# Shaping a minibinder against a mycobacterial DUF3263 protein

A tryptophan at the start of a helix was the landmark of this site on the target, a DUF3263 domain-containing protein from Mycobacteriaceae. The starting minibinder, 79 residues long, set its helices against that ring and paired a strand with the adjoining loop. All structures here were predicted, and every effect on binding was judged from those models rather than measured.

Target sequence: MLLQERETTMHLDWYDRGILTFVLGCATGAEPSNDASLAQFGITTPRVMRRFDAVLDAVRSHQFPLDDADLTLVHQAVDYRDHMPRTG

Starting binder: SKTKIFNFPGFAIRYDPEDDTAYLFMKSGNPEEALEKLKSYLDSPEFKKDKEKRKLLKKILKILERRLKIYKAFLKKAA

Here is the predicted structure of the unmutated complex.
Amino acid sequence: MLLQERETTMHLDWYDRGILTFVLGCATGAEPSNDASLAQFGITTPRVMRRFDAVLDAVRSHQFPLDDADLTLVHQAVDYRDHMPRTG
Amino acid sequence: SKTKIFNFPGFAIRYDPEDDTAYLFMKSGNPEEALEKLKSYLDSPEFKKDKEKRKLLKKILKILERRLKIYKAFLKKAA
């Protein structure tokens, strides 16, 4: 019910916001080290990258309206993923 | 396809069973408040009617609490 208000926005949780900013903080085309990923999130870099991708897919479903700051972060992350040199 | 969405006043949870992963979305941005409310809801009569849903949400609560603890420990270390 309360989530139905048009002016109510939501935030990414701190963990997922952290995942996005962590990956975006790497040089273009680089991946974070396993040591850094384990220190910050308790998971390996491959799992960080899977969660990065999954967070973007979760937001794409448009089930939870995000505030402008988190939406901007998500758009930056989508651009980053789309311009990665690695092919899927 | 098998993603589950749980909506509550002030927060929502998406659970992806494929990789046993949960996402928390919050009106306030305060995860402690949201998890405390989830604990409360799990003890309510409405949730006791559906044992499978309650069991899954208890698991999700543990996942989210563990992540919060890990991230807080990292922030402490990094500071």
């Amino acid at each position: 019910m309360l989530l139905q208000e048009r002016e109510t926005t939501m935030h990414l949780d701190w963990y997922d916001r952290g995942i996005l900013t962590f990956v975006l903080g790497c040089a273009t085309g680089a991946e974070p080290s396993n040591d850094a990923s384990l220190a910050q999130f308790g998971i390996t870099t491959p799992r960080v990258m899977r969660r990065f991708d999954a967070v973007l897919d979760a937001v794409r479903s448009h089930q939870f309206p995000l505030d402008d700051a988190d939406l901007t972060l998500v758009h930056q992350a989508v651009d980053y993923r789309d311009h990665m040199p690695r092919t899927g | 396809s098998k993603t589950k969405i749980f909506n509550f006043p002030g927060f929502a949870i998406r659970y992806d069973p494929e990789d046993d992963t949960a996402y928390l979305f919050m009106k306030s941005g305060n995860p402690e408040e949201a998890l405390e409310k989830l604990k409360s809801y799990l003890d309510s009569p409405e949730f006791k009617k559906d044992k499978e849903k309650r069991k899954l949400l208890k698991k999700i609560l543990k996942i989210l609490e563990r992540r919060l603890k890990i991230y807080k420990a990292f922030l402490k270390k990094a500071a």

Each round mutated the best binder so far, called the reference, and was compared with it.

## 1. Arg14 to Phe, Ala22 to Val, Phe25 to His

Together these mutations ranked worse, with no reliable pose. Binder Arg14 had touched target Ala58, and the backbone of binder Ala22 had hydrogen-bonded to target Arg51. Binder Phe25 had lain among the target's Met10, Leu12, Phe64 and Leu66, greasy surroundings that probably suited a polar histidine poorly, although any of the three mutations could have contributed.

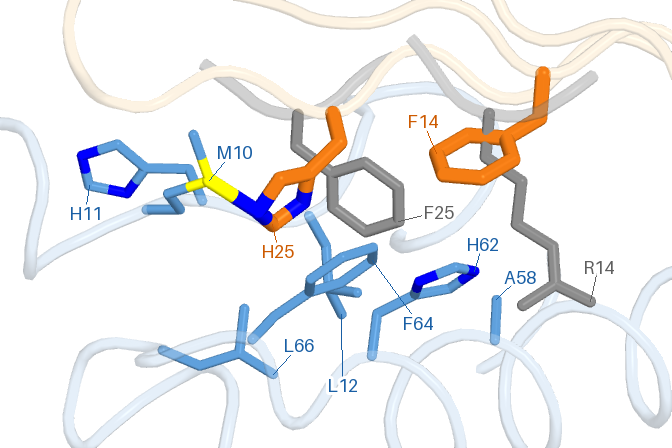
Binder Phe25 to His and Arg14 to Phe near target Met10, Leu12, Ala58 and Phe64, with old side chains gray, new ones orange and target residues blue. Each close-up shows one of several predicted models, with close polar atoms joined by dashes; the discussion ignores those that don't recur across predictions.

## 2. Phe8 to Tyr, Phe11 to His, Leu68 to Val

This set gave a predicted loss and an uncertain placement. Binder Phe8 had made no consistent contact, and binder Phe11 had only grazed target Met10. Leu68, in the binder's third helix, had rested on target Trp14, which a shorter valine might have struggled to reach.

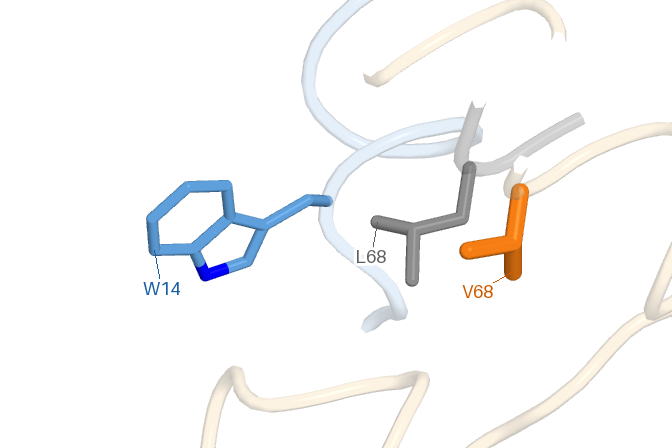
Binder Leu68 to Val beside target Trp14.

## 3. Ala22 to Asp, Ile70 to Pro

Predicted binding was reduced, and the complex could not be modelled with confidence. Binder Ile70 had leaned on target Phe41, and proline, lacking an amide hydrogen, may have distorted its helix. Any attraction between the new aspartate and target Arg51 did not rescue the pair.

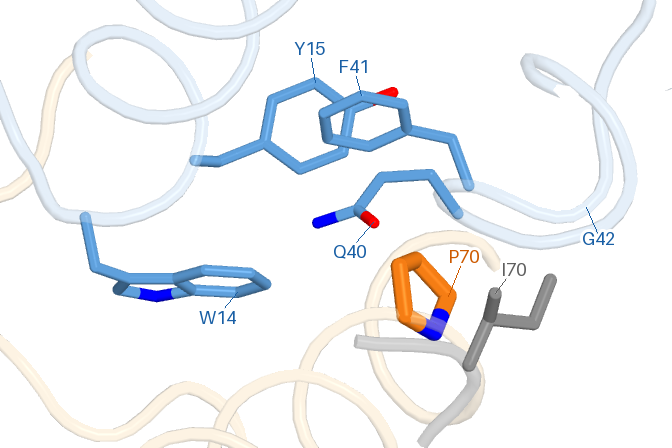
Binder Ile70 to Pro near target Tyr15, Gln40 and Phe41.

## 4. Phe25 to Gln

Glutamine was predicted to bind worse, and no dependable pose emerged. This single mutation, in the binder's third strand, removed the ring nestled among target Met10, Leu12, Phe64 and Leu66. A flexible, polar amide was presumably a poor filler for that hydrophobic pocket.

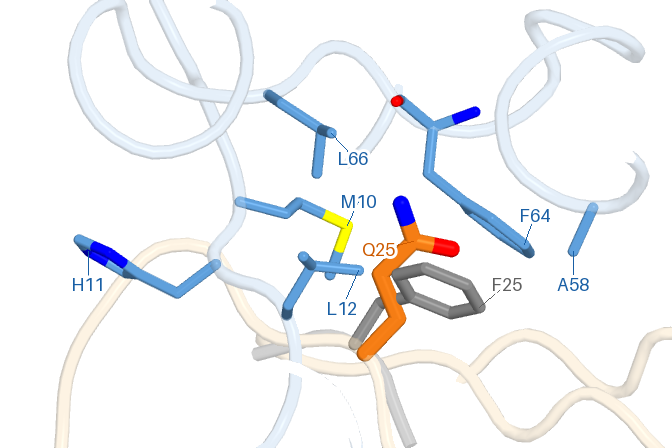
Binder Phe25 to Gln, laid onto the earlier design's pose, among target Met10, Leu12, Phe64 and Leu66.

## 5. Leu24 to Ile, Ser28 to Pro

The pair ranked worse and left the binder's position unresolved. Binder Leu24 had packed against target Asp13 and paired with its backbone, while binder Ser28 had brushed target His11. Branching near the backbone or a stiffened loop could have upset that pairing.

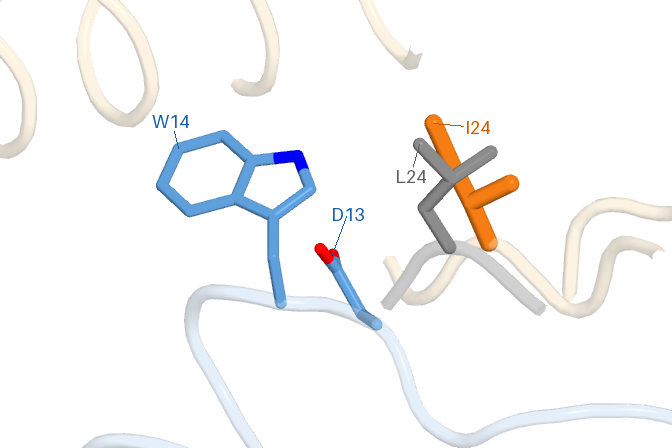
Binder Leu24 to Ile beside target Asp13 and Trp14.

## 6. Phe11 to Met, Ala22 to Lys, Phe74 to Tyr

The result was a predicted loss, without a trustworthy pose. Lysine put a positive charge where the binder's backbone had bonded to target Arg51, and tyrosine added a hydroxyl to the ring that had covered target Ala39 and Gln40. Neither effect could be separated from the mutation at binder position 11.

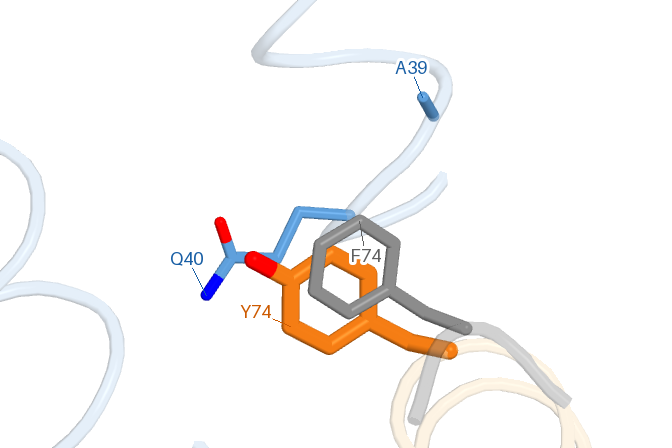
Binder Phe74 to Tyr, laid onto the earlier design's pose, beside target Ala39 and Gln40.

## 7. Thr21 to Met

Predicted binding improved, making this the new reference. Threonine, in the binder's third strand, had scarcely reached target Arg51, whereas methionine lay against target Arg50, and binder Asp19 gained a salt bridge to that same arginine. The longer side chain probably exploited the arginine's hydrocarbon stem while leaving its charged tip available.

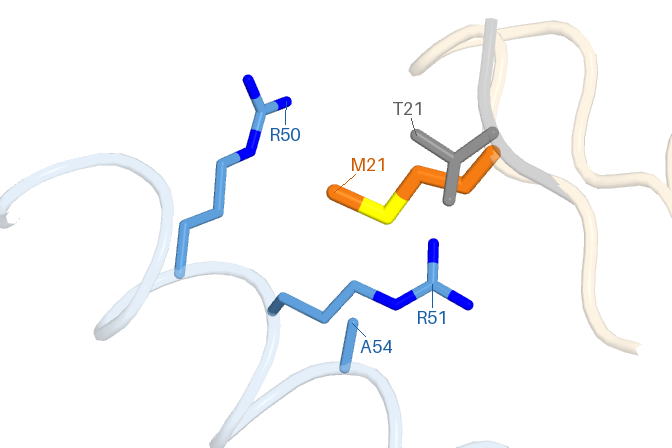
Binder Thr21 to Met near target Arg50, Arg51 and Ala54.

## 8. Leu24 to Glu, Leu68 to Phe

This variant ranked far worse and had no credible pose. Glutamate placed a negative charge where binder Leu24 had met target Asp13, inviting repulsion. Phenylalanine may also have crowded target Trp14, against which binder Leu68 had fitted.

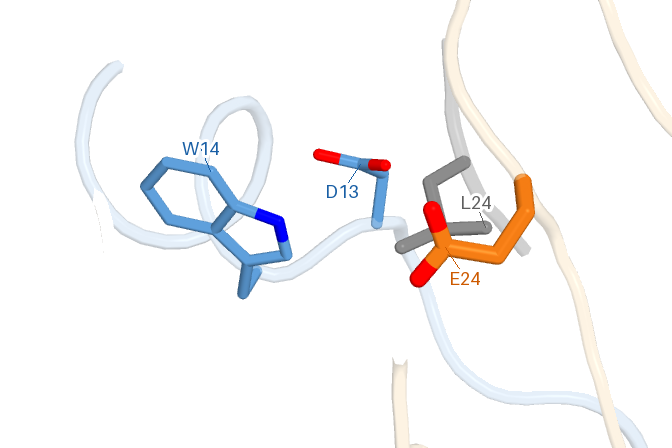
Binder Leu24 to Glu beside target Asp13 and Trp14.

## 9. Met26 to Pro

Proline was predicted to bind worse. Like methionine, it kept the third strand's backbone hydrogen bond with target His11 and touched target Asp13. Binder Arg67 left target Trp14 while binder Tyr71 gained target Tyr15 and Phe41, so the contacts offered no clear explanation.

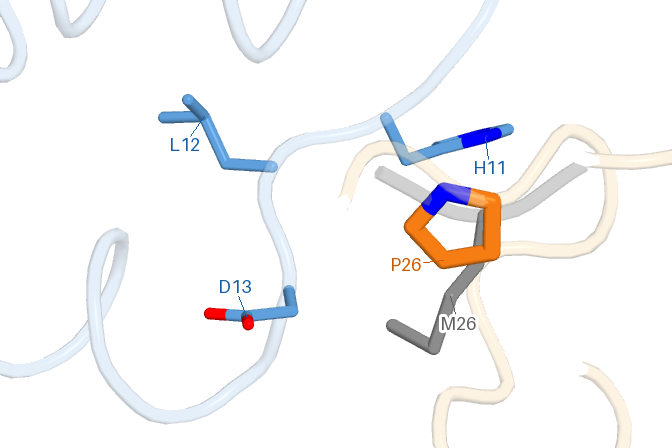
Binder Met26 to Pro alongside target His11, Leu12 and Asp13.

## 10. Phe25 to Trp

The larger ring brought a predicted loss. It kept target Leu12 and Phe64 but exchanged Met10 and Leu66 for Ala58 and His62. Binder Ile5 and Ala12 also lost their holds on target Phe64 and Met10, respectively. Taken with the glutamine result, this suggested a pocket selective for shape as well as hydrophobicity.

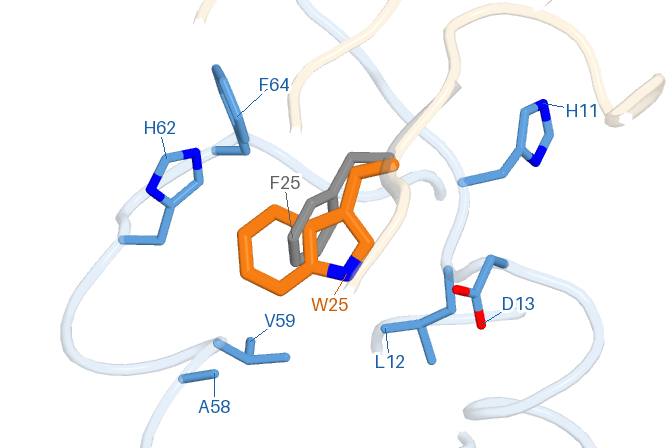
Binder Phe25 to Trp among target Leu12, Ala58, His62 and Phe64.

## 11. Asp19 to Ser, Leu68 to Ile, Tyr71 to Phe

Predicted binding was sharply reduced, and no convincing pose remained. Serine removed the charge that had paired the binder's loop with target Arg50. The other mutations altered helix residues that had both rested on target Trp14, so separate parts of the interface were disturbed at once.

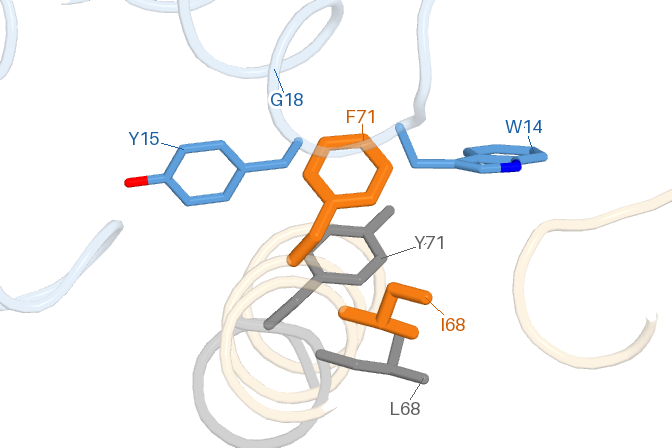
Binder Tyr71 to Phe and Leu68 to Ile near target Trp14 and Tyr15.

## 12. Tyr23 to Phe

Removing the hydroxyl gave a predicted gain, and the mutation was carried forward. The ring, on the binder's third strand, stayed against target Arg51 and Val55 and added Ala54. That largely nonpolar stretch of helix plausibly favored a ring with no polar group to bury.

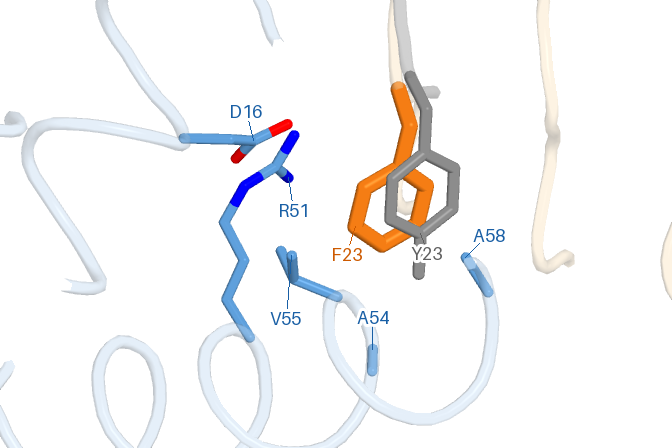
Binder Tyr23 to Phe against target Arg51, Ala54 and Val55.

## 13. Asp19 to Glu, Met26 to Pro, Arg67 to His

The combination ranked better and became the reference. Binder Glu19 preserved the salt bridge to target Arg50, and binder Pro26 kept the backbone pairing with target His11. Binder His67 touched target Tyr15, as arginine had, but no longer held a full positive charge near target Arg51. Relieving that repulsion may have helped, though no mutation could be credited individually; proline alone had ranked worse in round 9.

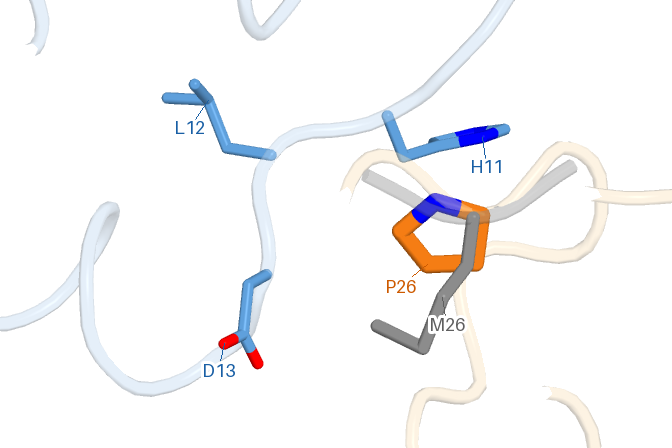
Binder Met26 to Pro beside target His11, Leu12 and Asp13.

## 14. Lys27 to Pro, Leu68 to Ile

These mutations produced a large predicted loss. Binder Lys27 had reached from its loop to target Met10 and hydrogen-bonded to the backbone of target Glu7; proline kept only a backbone bond to target His11. Binder Ile68 made no stable contact with target Trp14, and binder Leu24 lost its backbone pairing with target Asp13. Both strand and helix appeared to loosen.

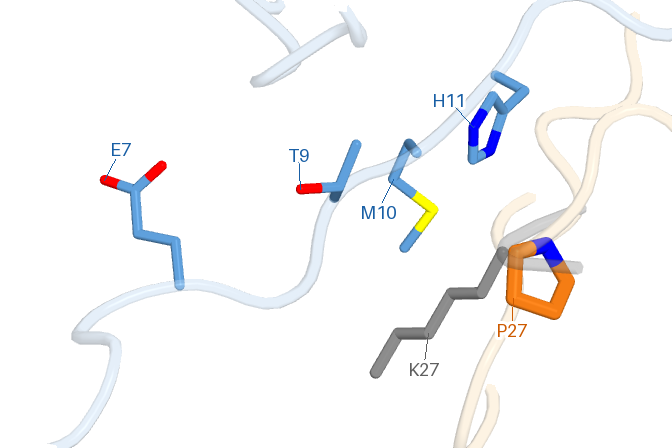
Binder Lys27 to Pro near target Glu7, Met10 and His11.

## 15. Arg14 to Leu, Ile70 to Gln

The pair was predicted to bind better, and both mutations were kept. Leucine, on the binder's second strand, retained target Ala58 and added His62 and Phe64, extending the hydrophobic cluster. Glutamine kept isoleucine's contacts with target Tyr15 and Phe41, reached Gln40 and Gly42, and hydrogen-bonded to the backbone of Ala39 and Gln40. Its amide seemed well suited to the exposed carbonyls at that helix end, although the gain belonged to the pair.

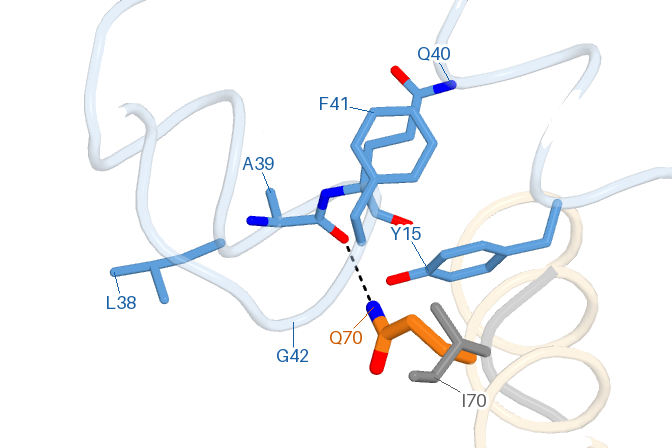
Binder Ile70 to Gln near target Tyr15, Ala39, Gln40, Phe41 and Gly42.

## 16. Ala34 to Leu, Gln70 to Val

This variant ranked worse. Binder position 34 made no lasting target contact with either side chain. Valine still touched target Tyr15 and Phe41 but could not form glutamine's hydrogen bonds, a plausible cause of the loss. Binder Ile5 and Ala12 also slipped off target Phe64.

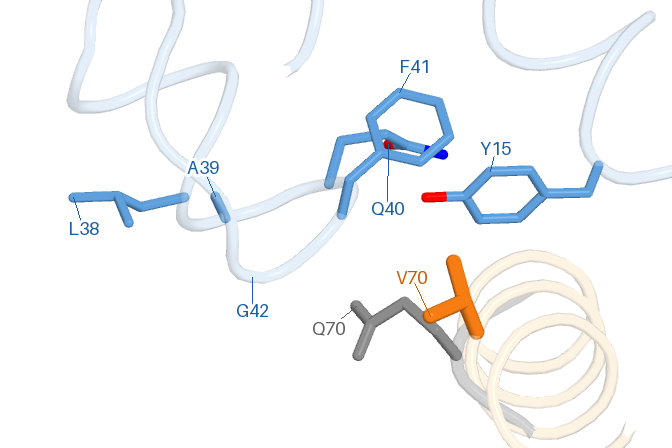
Binder Gln70 to Val near target Tyr15, Ala39, Gln40 and Phe41.

## 17. Ala12 to Ser

Predicted binding was essentially unchanged, so alanine stayed. Serine, on the binder's second strand, made the same contacts with target Met10 and Phe64, suggesting room for a small hydroxyl but no benefit from it.

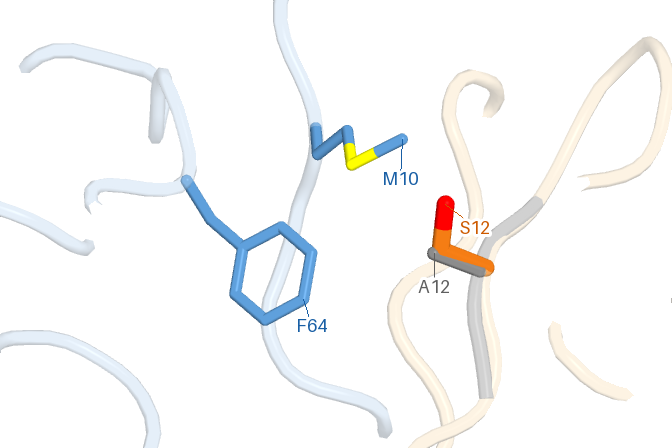
Binder Ala12 to Ser beside target Met10 and Phe64.

## 18. Leu14 to Tyr, His67 to Gln, Gln70 to Val

Predicted binding fell with this trio. Binder Tyr14 kept leucine's partners, and binder Gln67 added a hydrogen bond to target Arg51. Valine again gave up the bonds to target Ala39 and Gln40, touching only Phe41, while binder Leu24 lost its backbone pairing with target Asp13. The new bond apparently did not compensate.

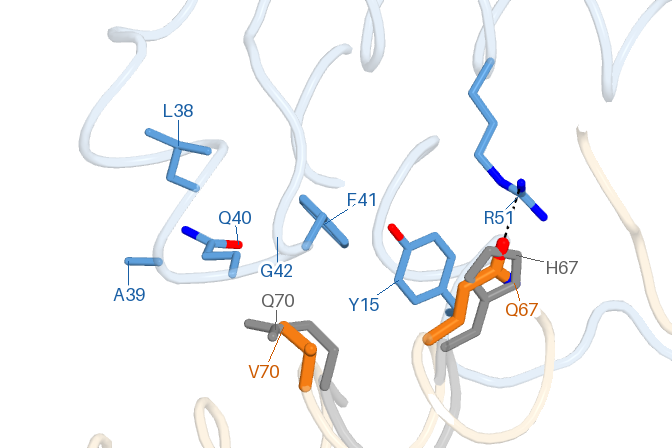
Binder Gln70 to Val and His67 to Gln near target Tyr15, Ala39, Gln40, Phe41 and Arg51.

## What the target asked of a binder

The reference from round 15 was the best overall, ranking far better than the start, with a confidently predicted interface. It carried Leu14, Glu19, Met21, Phe23, Pro26, His67 and Gln70.

Final binder: SKTKIFNFPGFAILYDPEEDMAFLFPKSGNPEEALEKLKSYLDSPEFKKDKEKRKLLKKILKILERHLKQYKAFLKKAA

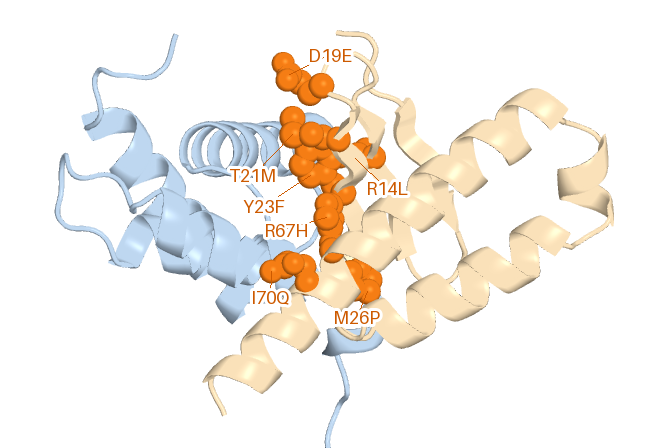
The final complex, with the target pale blue, the binder pale orange and side chains that differ from the start as orange spheres.

The predictions favored backbone pairing of binder positions 24 and 26 with target Asp13 and His11, flanked by nonpolar side chains. Phenylalanine suited binder position 25, in the pocket of target Met10, Leu12 and Phe64, and position 23, against target Ala54 and Val55. Methionine suited position 21, finally resting on target Arg51 and Ala54.

Evidence from combined mutations was less certain. It favored leucine at binder position 14, an acid at 19 facing target Arg50, histidine over arginine at 67, and glutamine at 70 to bond with the target's backbone. Binder Leu68 and Tyr71 covered target Trp14, and every variant replacing Leu68 ranked worse.

The models argued against a polar or oversized side chain at binder position 25 and, more tentatively, against replacing Ala22 or Leu24, putting proline at 27 or 70, or trading Gln70 for valine.